A binder for this site on an XRE family transcriptional regulator from Pseudomonadota faces mixed chemistry. Oily and charged side chains lie close together across helices and loops, and any polar group that loses its water needs a new partner.

Target sequence: MMLRLWQRERGYSDTDAGAHFGVTRQTWLRWKGGAVPGPAHMIELFRDGVAQPNDFYDLPELVAPRKAA

Starting design, a 94-residue helical minibinder: SEEEKRREIKEIYEEIKKVLSGEVEDFQEILDIAEKALKVLKKMNVEDLEDFYEKFSKIAKEPASPNAKGAAQIIYRALIEQYEKKLEEEERRQ

Folding the sequences together gives this model.
């Protein structure tokens, strides 16, 4: 997982790694555990080389947006 | 303005097509287009989002590169988030 490598190479605590992207320690831990970041954070992770497109699963079959019912 | 919004929506759709077809290959340029797309999506109403989703889904099926696939994933998730947000806003107004 590129997130863990990135963090280790820089010596960041979980709190500091999260703060780098403006998120909590708990959110950073969730990302390292496989949670998919929100779209804006995905862009930031890609720009900084923290993550790669192949770090996420294949694009799911596109499903029409759900209507609230 | 409404004219400006219509222009932005048309422009971003064409830019996304170039990313997904492989015409735009530079990753930082691809990410710039994805970032612009997120901003434009926030300006769309429910009808705009539904129309955009229909068009986007046709061109996003086979991204030309891993970087284009990453952009498609970002845009797809943003589209769903905005659509659900706008539907919730309509419910609150009633």
């Amino acid at each position: 997982m590129m997130l863990r490598l990135w963090q280790r190479e820089r010596g960041y605590s979980d709190t500091d790694a999260g703060a780098h992207f403006g998120v909590t320690r708990q959110t950073w831990l969730r990302w390292k555990g496989g949670a998919v970041p929100g779209p804006a954070h995905m862009i930031e992770l890609f720009r900084d080389g923290v993550a790669q497109p192949n770090d996420f699963y294949d694009l799911p079959e596109l499903v029409a947006p759900r209507k609230a019912a | 303005s409404e004219e400006e919004k219509r222009r932005e929506i048309k422009e971003i759709y064409e830019e996304i097509k170039k990313v997904l077809s492989g015409e735009v290959e530079d990753f930082q340029e691809i990410l710039d287009i994805a970032e612009k797309a997120l901003k434009v999506l926030k300006k769309m109403n429910v009808e705009d989002l539904e129309d955009f989703y229909e068009k986007f889904s046709k061109i996003a099926k086979e991204p030309a590169s891993p970087n284009a696939k990453g952009a498609a994933q970002i845009i797809y998730r943003a589209l769903i988030e905005q659509y659900e947000k706008k539907l919730e806003e309509e419910e609150r107004r009633q």

All structures and binding effects here are predicted by computation, and none was measured in a laboratory. Each trial edits the best design so far, and a numbered "position" always belongs to the binder.

## Trial 1

Problem: In helix 4, binder N67 grazes target P53, and binder Y76 rests on target L62. What follows from N to Q at position 67 and Y to A at position 76?

Solution: The prediction is about level, so the starting design stays. Both new residues make only glancing contact. Binder Y53 and F56 gain contacts with target L62, perhaps compensating for the lost ring.

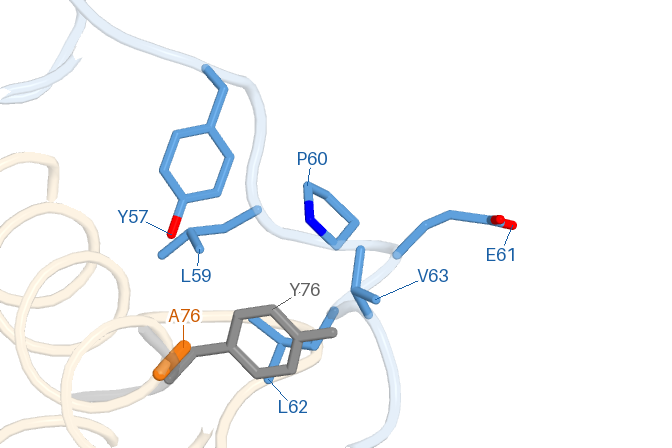
Y to A at position 76 near target L59 and L62, with the old side chain gray, the new one orange and target residues blue. Here and below, any dashes link polar atoms that lie close in one sampled model; the description keeps to bonds found in a majority of the models.

## Trial 2

Problem: Binder L31, in helix 2, lies against target F46 and R47. Binder A60 skims target L62, and binder E84 has no stable contact. How do L to N at position 31, A to L at position 60 and E to R at position 84 fare?

Solution: They come out behind in the prediction, with no reliable binding pose. Placing polar asparagine against an aromatic ring is one plausible cause.

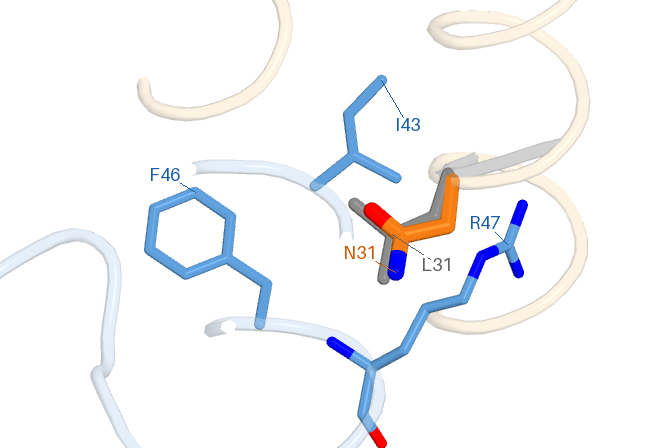
L to N at position 31, overlaid on the earlier pose beside target I43, F46 and R47.

## Trial 3

Problem: Binder Q73, in helix 4, touches target L59 and hydrogen-bonds to the backbone of target Y57. What about Q to M at position 73, with E to R at the unengaged position 84?

Solution: By the score little changes, and neither edit is kept. Methionine reaches target M42, F56 and L59, possibly an even trade for the hydrogen bond.

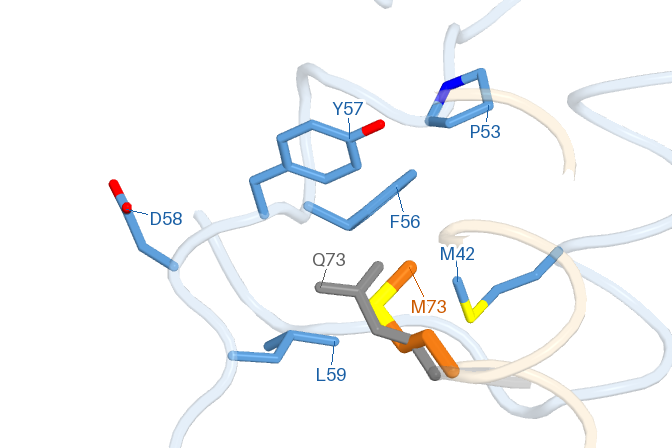
Q to M at position 73 among target M42, F56, Y57 and L59.

## Trial 4

Problem: Binder R77 contacts target V36 and hydrogen-bonds to the backbone of target P37, while binder I80 meets target P65. What do R to V at position 77, I to R at position 80 and E to G at position 84 do?

Solution: The result is roughly a tie, and the starting design remains. Valine settles against target P39 and M42, but position 80 loses its contact, so the effects may cancel.

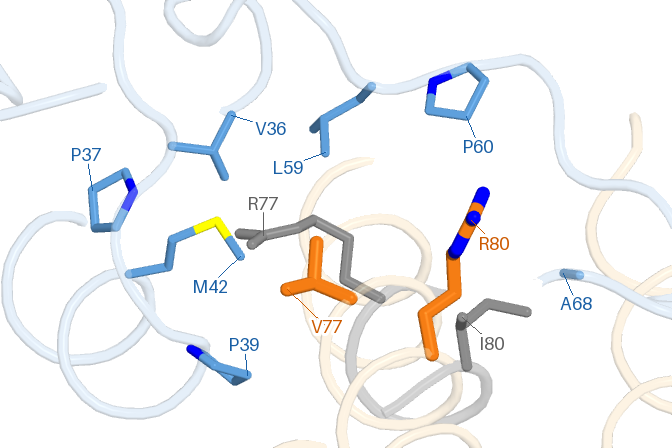
R to V at position 77 and I to R at position 80, with target V36, P39 and M42.

## Trial 5

Problem: Binder E35 forms a salt bridge with target R47, and binder Y76 covers target L62. What happens with E to I at position 35 and Y to L at position 76?

Solution: The variant is inferior by the score and cannot be confidently placed. Since losing the tyrosine was tolerated earlier, the missing salt bridge is the likelier cause.

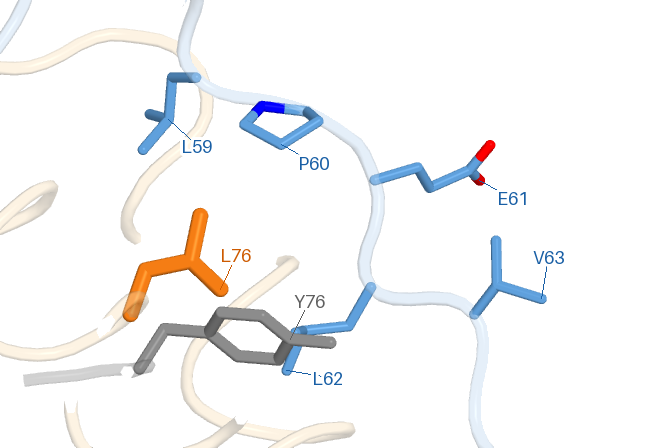
Y to L at position 76 near target L59, P60 and L62.

## Trial 6

Problem: Binder Q28 hydrogen-bonds to target R47, and binder A78 sits against target P39. Do Q to E at position 28 and A to E at position 78 help?

Solution: The pair comes out behind in the prediction, its pose uncertain. A larger, charged side chain may fit poorly against the proline, though neither edit is tested alone.

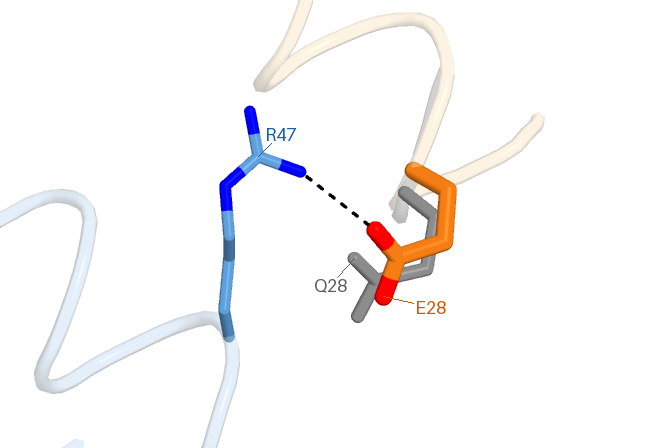
Q to E at position 28 beside target R47.

## Trial 7

Problem: Binder F27 leans on target F46 and P53, while binder A72 has no consistent partner. How do F to I at position 27 and A to L at position 72 compare?

Solution: By the score they are inferior, and no dependable complex emerges. Isoleucine may not replace the aromatic contact, or leucine may crowd the binder's own fold.

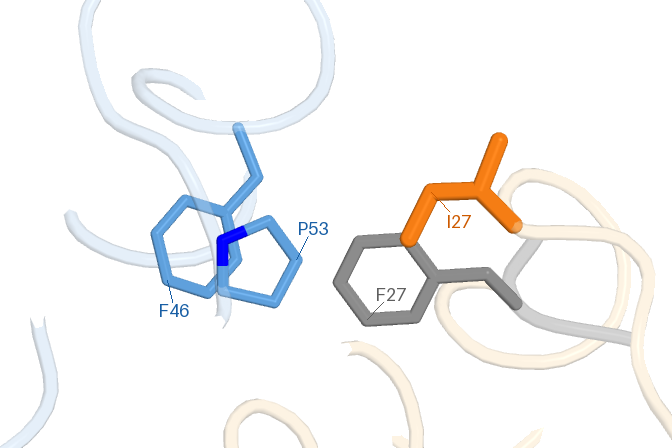
F to I at position 27 with target F46 and P53.

## Trial 8

Problem: Binder Y53, in helix 3, lies along target V63, A64 and P65, hydrogen-bonding to the valine's backbone. Binder P66, in helix 4, brushes target P53 and N54. What comes of Y to W at position 53 and P to V at position 66?

Solution: This variant comes out ahead in the prediction and becomes the best design so far. Tryptophan retains target A64 and P65, while valine packs against target P53. The added nonpolar contact may outweigh the lost hydrogen bond.

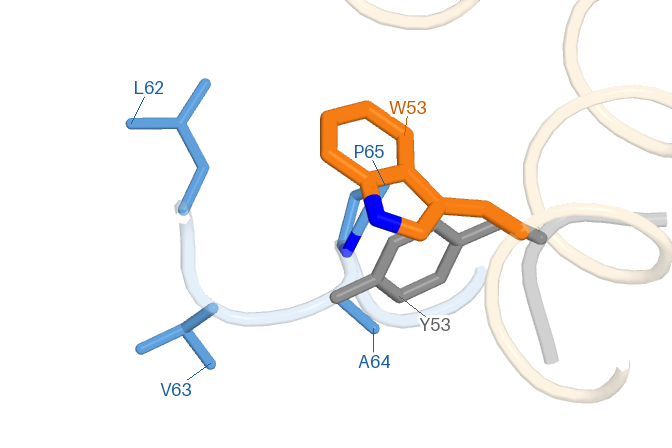
Y to W at position 53 alongside target V63, A64 and P65.

## Trial 9

Problem: Binder Q73 now only grazes the target, and binder R77 lies on target P39 and L59. What if Q to M at position 73 joins R to V at position 77?

Solution: The combination is far superior by the score, and both edits carry forward. Methionine contacts target M42, P53 and F56, and valine contacts target P39 and M42. Together they probably shield one oily patch from water. Their earlier ties involved different companion edits and a different background.

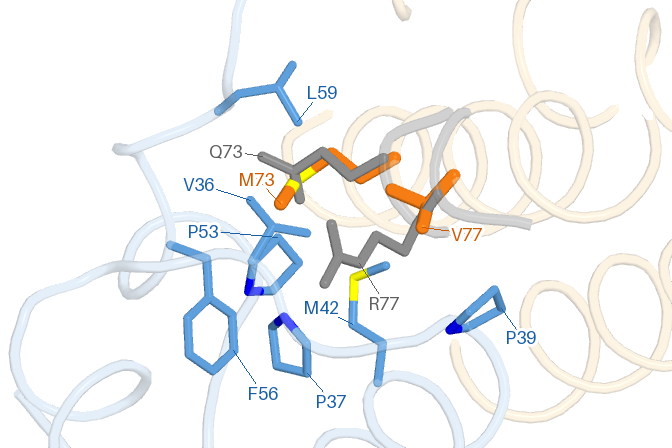
Q to M at position 73 and R to V at position 77, with target P39, M42 and F56.

## Trial 10

Problem: Binder Q28 and E35 both engage target R47, and the glutamate also touches target I43. What is the effect of Q to Y at position 28 and E to Y at position 35?

Solution: The design falls far behind in the prediction and lacks a trustworthy pose. Bulky neutral rings seem poor substitutes for the arginine's polar partners.

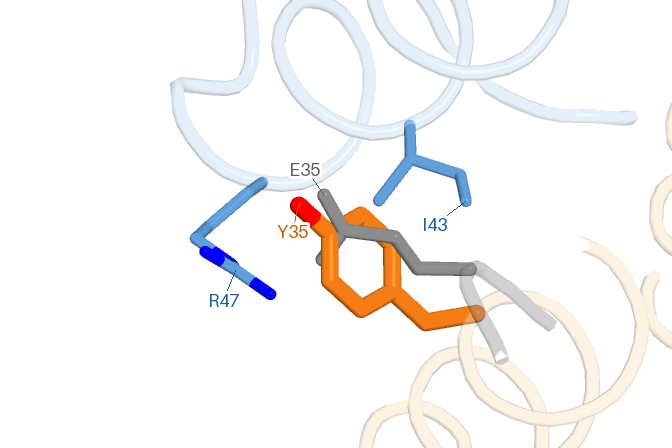
E to Y at position 35 near target I43 and R47.

## Trial 11

Problem: Binder V77 touches target P39 and M42, and binder A78 shares that proline. How much do V to I at position 77 and A to G at position 78 matter?

Solution: The result is far inferior by the score. Isoleucine keeps valine's partners and adds target V36, but glycine hardly reaches the proline, and contacts with target I43 and N54 are lost elsewhere. Glycine may both leave a gap and loosen the helix.

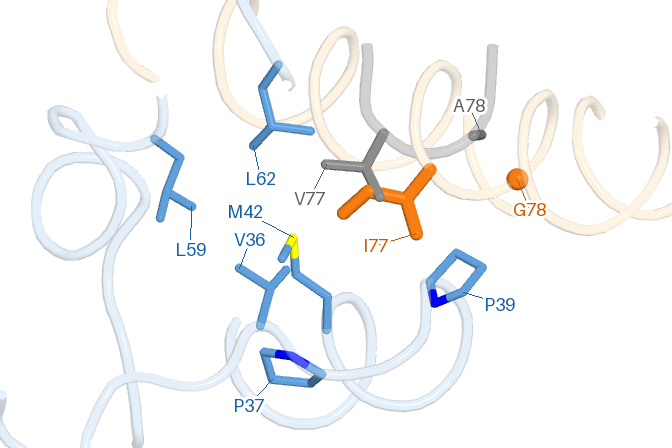
V to I at position 77 and A to G at position 78, with target V36, P39 and M42.

## Trial 12

Problem: Binder Q28 hydrogen-bonds to target R47, and binder E50 contacts target P65 and K67. Binder Y83 touches target P65 and hydrogen-bonds to the backbone of target R66. Where do Q to I at position 28, E to P at position 50 and Y to T at position 83 lead?

Solution: The prediction puts them far behind, without a settled pose. Lost hydrogen bonds or a proline distorting helix 3 could each be responsible.

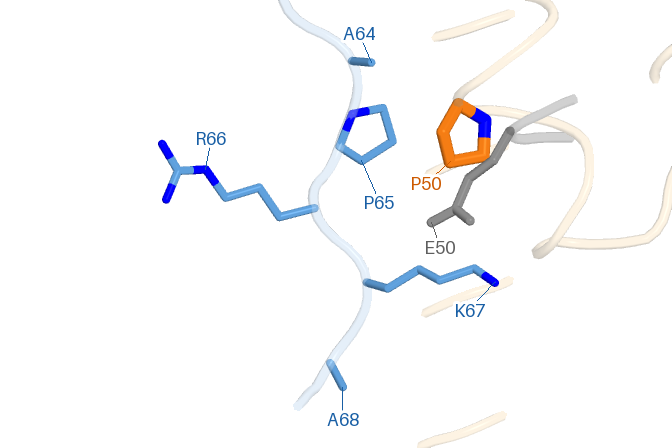
E to P at position 50 near target P65, R66 and K67.

## Trial 13

Problem: Binder E25, in a loop, has no lasting contact. Binder Q28 hydrogen-bonds to target R47, and binder W53 rests on target P65. What results from E to K at position 25, Q to E at position 28 and W to I at position 53?

Solution: The variant is superior by the score, and all three edits are kept. Lysine stays unengaged, glutamate forms a salt bridge with target R47, and isoleucine meets target L62 and A64. Binder F56 also gains target L62, and binder K69 pairs with target D58. Charge pairing and packing may both contribute, which suggests that trial 6 suffered from its edit at position 78.

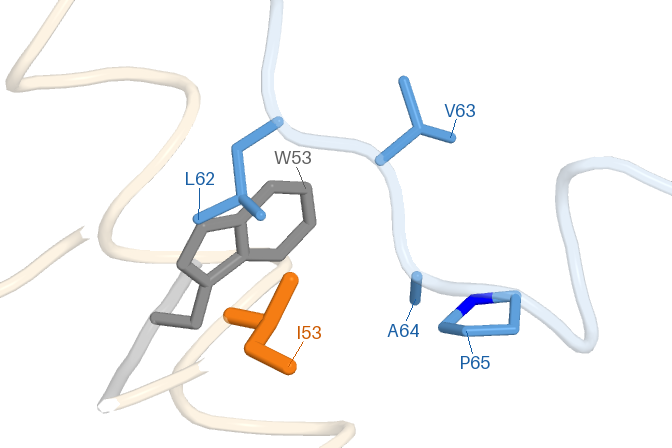
W to I at position 53 beside target L62, A64 and P65.

## Trial 14

Problem: Binder I53 contacts target L62 and A64, while binder M73 nestles among target V36, M42, P53, F56 and L59. What happens on restoring the original residues, I to Y at position 53 and M to Q at position 73?

Solution: The reversal comes out far behind in the prediction. Tyrosine touches target L62 and hydrogen-bonds to its backbone, but glutamine retains only target L59. Vacating the oily patch probably explains much of the loss.

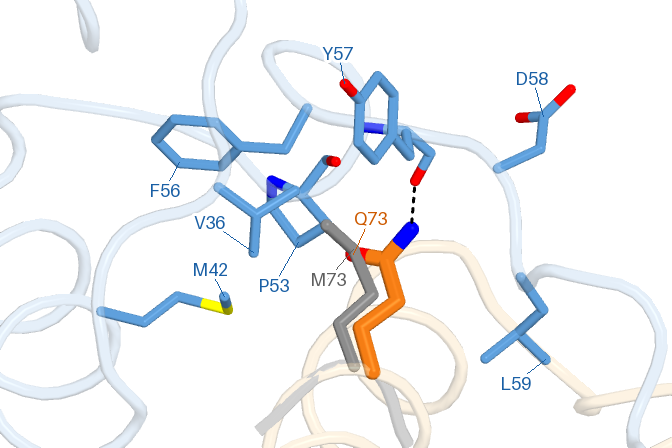
M to Q at position 73 among target V36, M42, F56 and L59.

## Trial 15

Problem: Binder I74 is surrounded by target P39, M42, I43 and F46, and binder I53 adjoins target L62 and A64. How do I to L at position 53 and I to W at position 74 perform?

Solution: They are far inferior by the score, and the binder's placement becomes uncertain. Tryptophan is probably too large for this space, although the leucine cannot be cleared of blame.

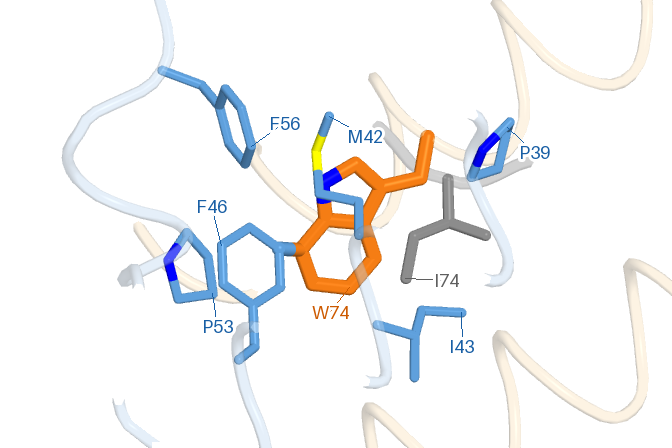
I to W at position 74 with target P39, M42, I43 and F46.

## Trial 16

Problem: Binder E35 engages target I43 and R47, binder V77 touches target P39 and M42, and binder I80 meets target L62. What do E to R at position 35, V to A at position 77 and I to Y at position 80 bring?

Solution: In the prediction they come out far behind. Arginine pairs with target E44 but sits near the like charge of target R47. Alanine contacts target Y57 instead, tyrosine makes only faint contact, and binder M73 loses target V36, M42 and F56. Repulsion and disrupted packing likely both contribute.

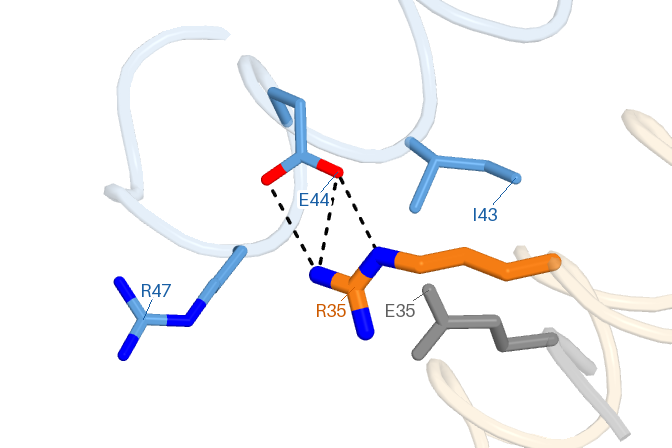
E to R at position 35 near target I43, E44 and R47.

## What the predictions favor

The overall best is the design from trial 13, which also carries the edits of trials 8 and 9 and comes out far ahead of the start in the prediction.

Final sequence: SEEEKRREIKEIYEEIKKVLSGEVKDFEEILDIAEKALKVLKKMNVEDLEDFIEKFSKIAKEPASVNAKGAAMIIYVALIEQYEKKLEEEERRQ

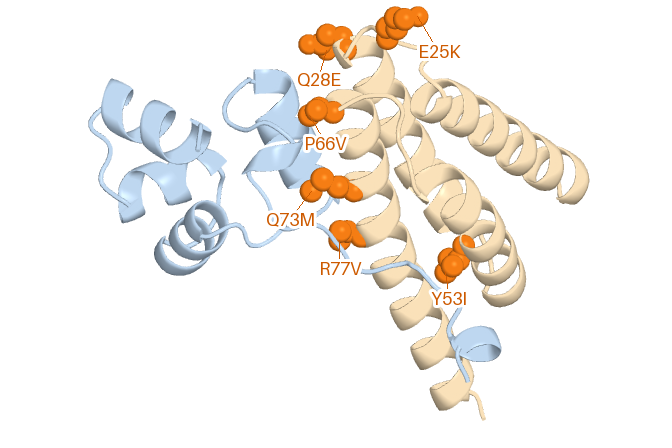
The final complex, with the target pale blue, the binder pale orange and side chains that differ from the start as orange spheres.

The predictions favor a nonpolar face on helix 4, with binder M73, I74, V77 and A78 covering the patch around target P39 and M42. On helix 2, they favor hydrophobic binder F27 and L31 against target F46, and acids at positions 28, 32 and 35 around target R47. Nearby, binder I53, Y76 and I80 pack around target L62, binder V66 meets target P53, and binder K69 pairs with target D58.

Because edits came in groups, single-residue lessons remain inferences. The predictions argue against removing or reversing the charge at position 35, polar residues at positions 31 and 73, a bulky ring at position 74, and glycine or glutamate at position 78.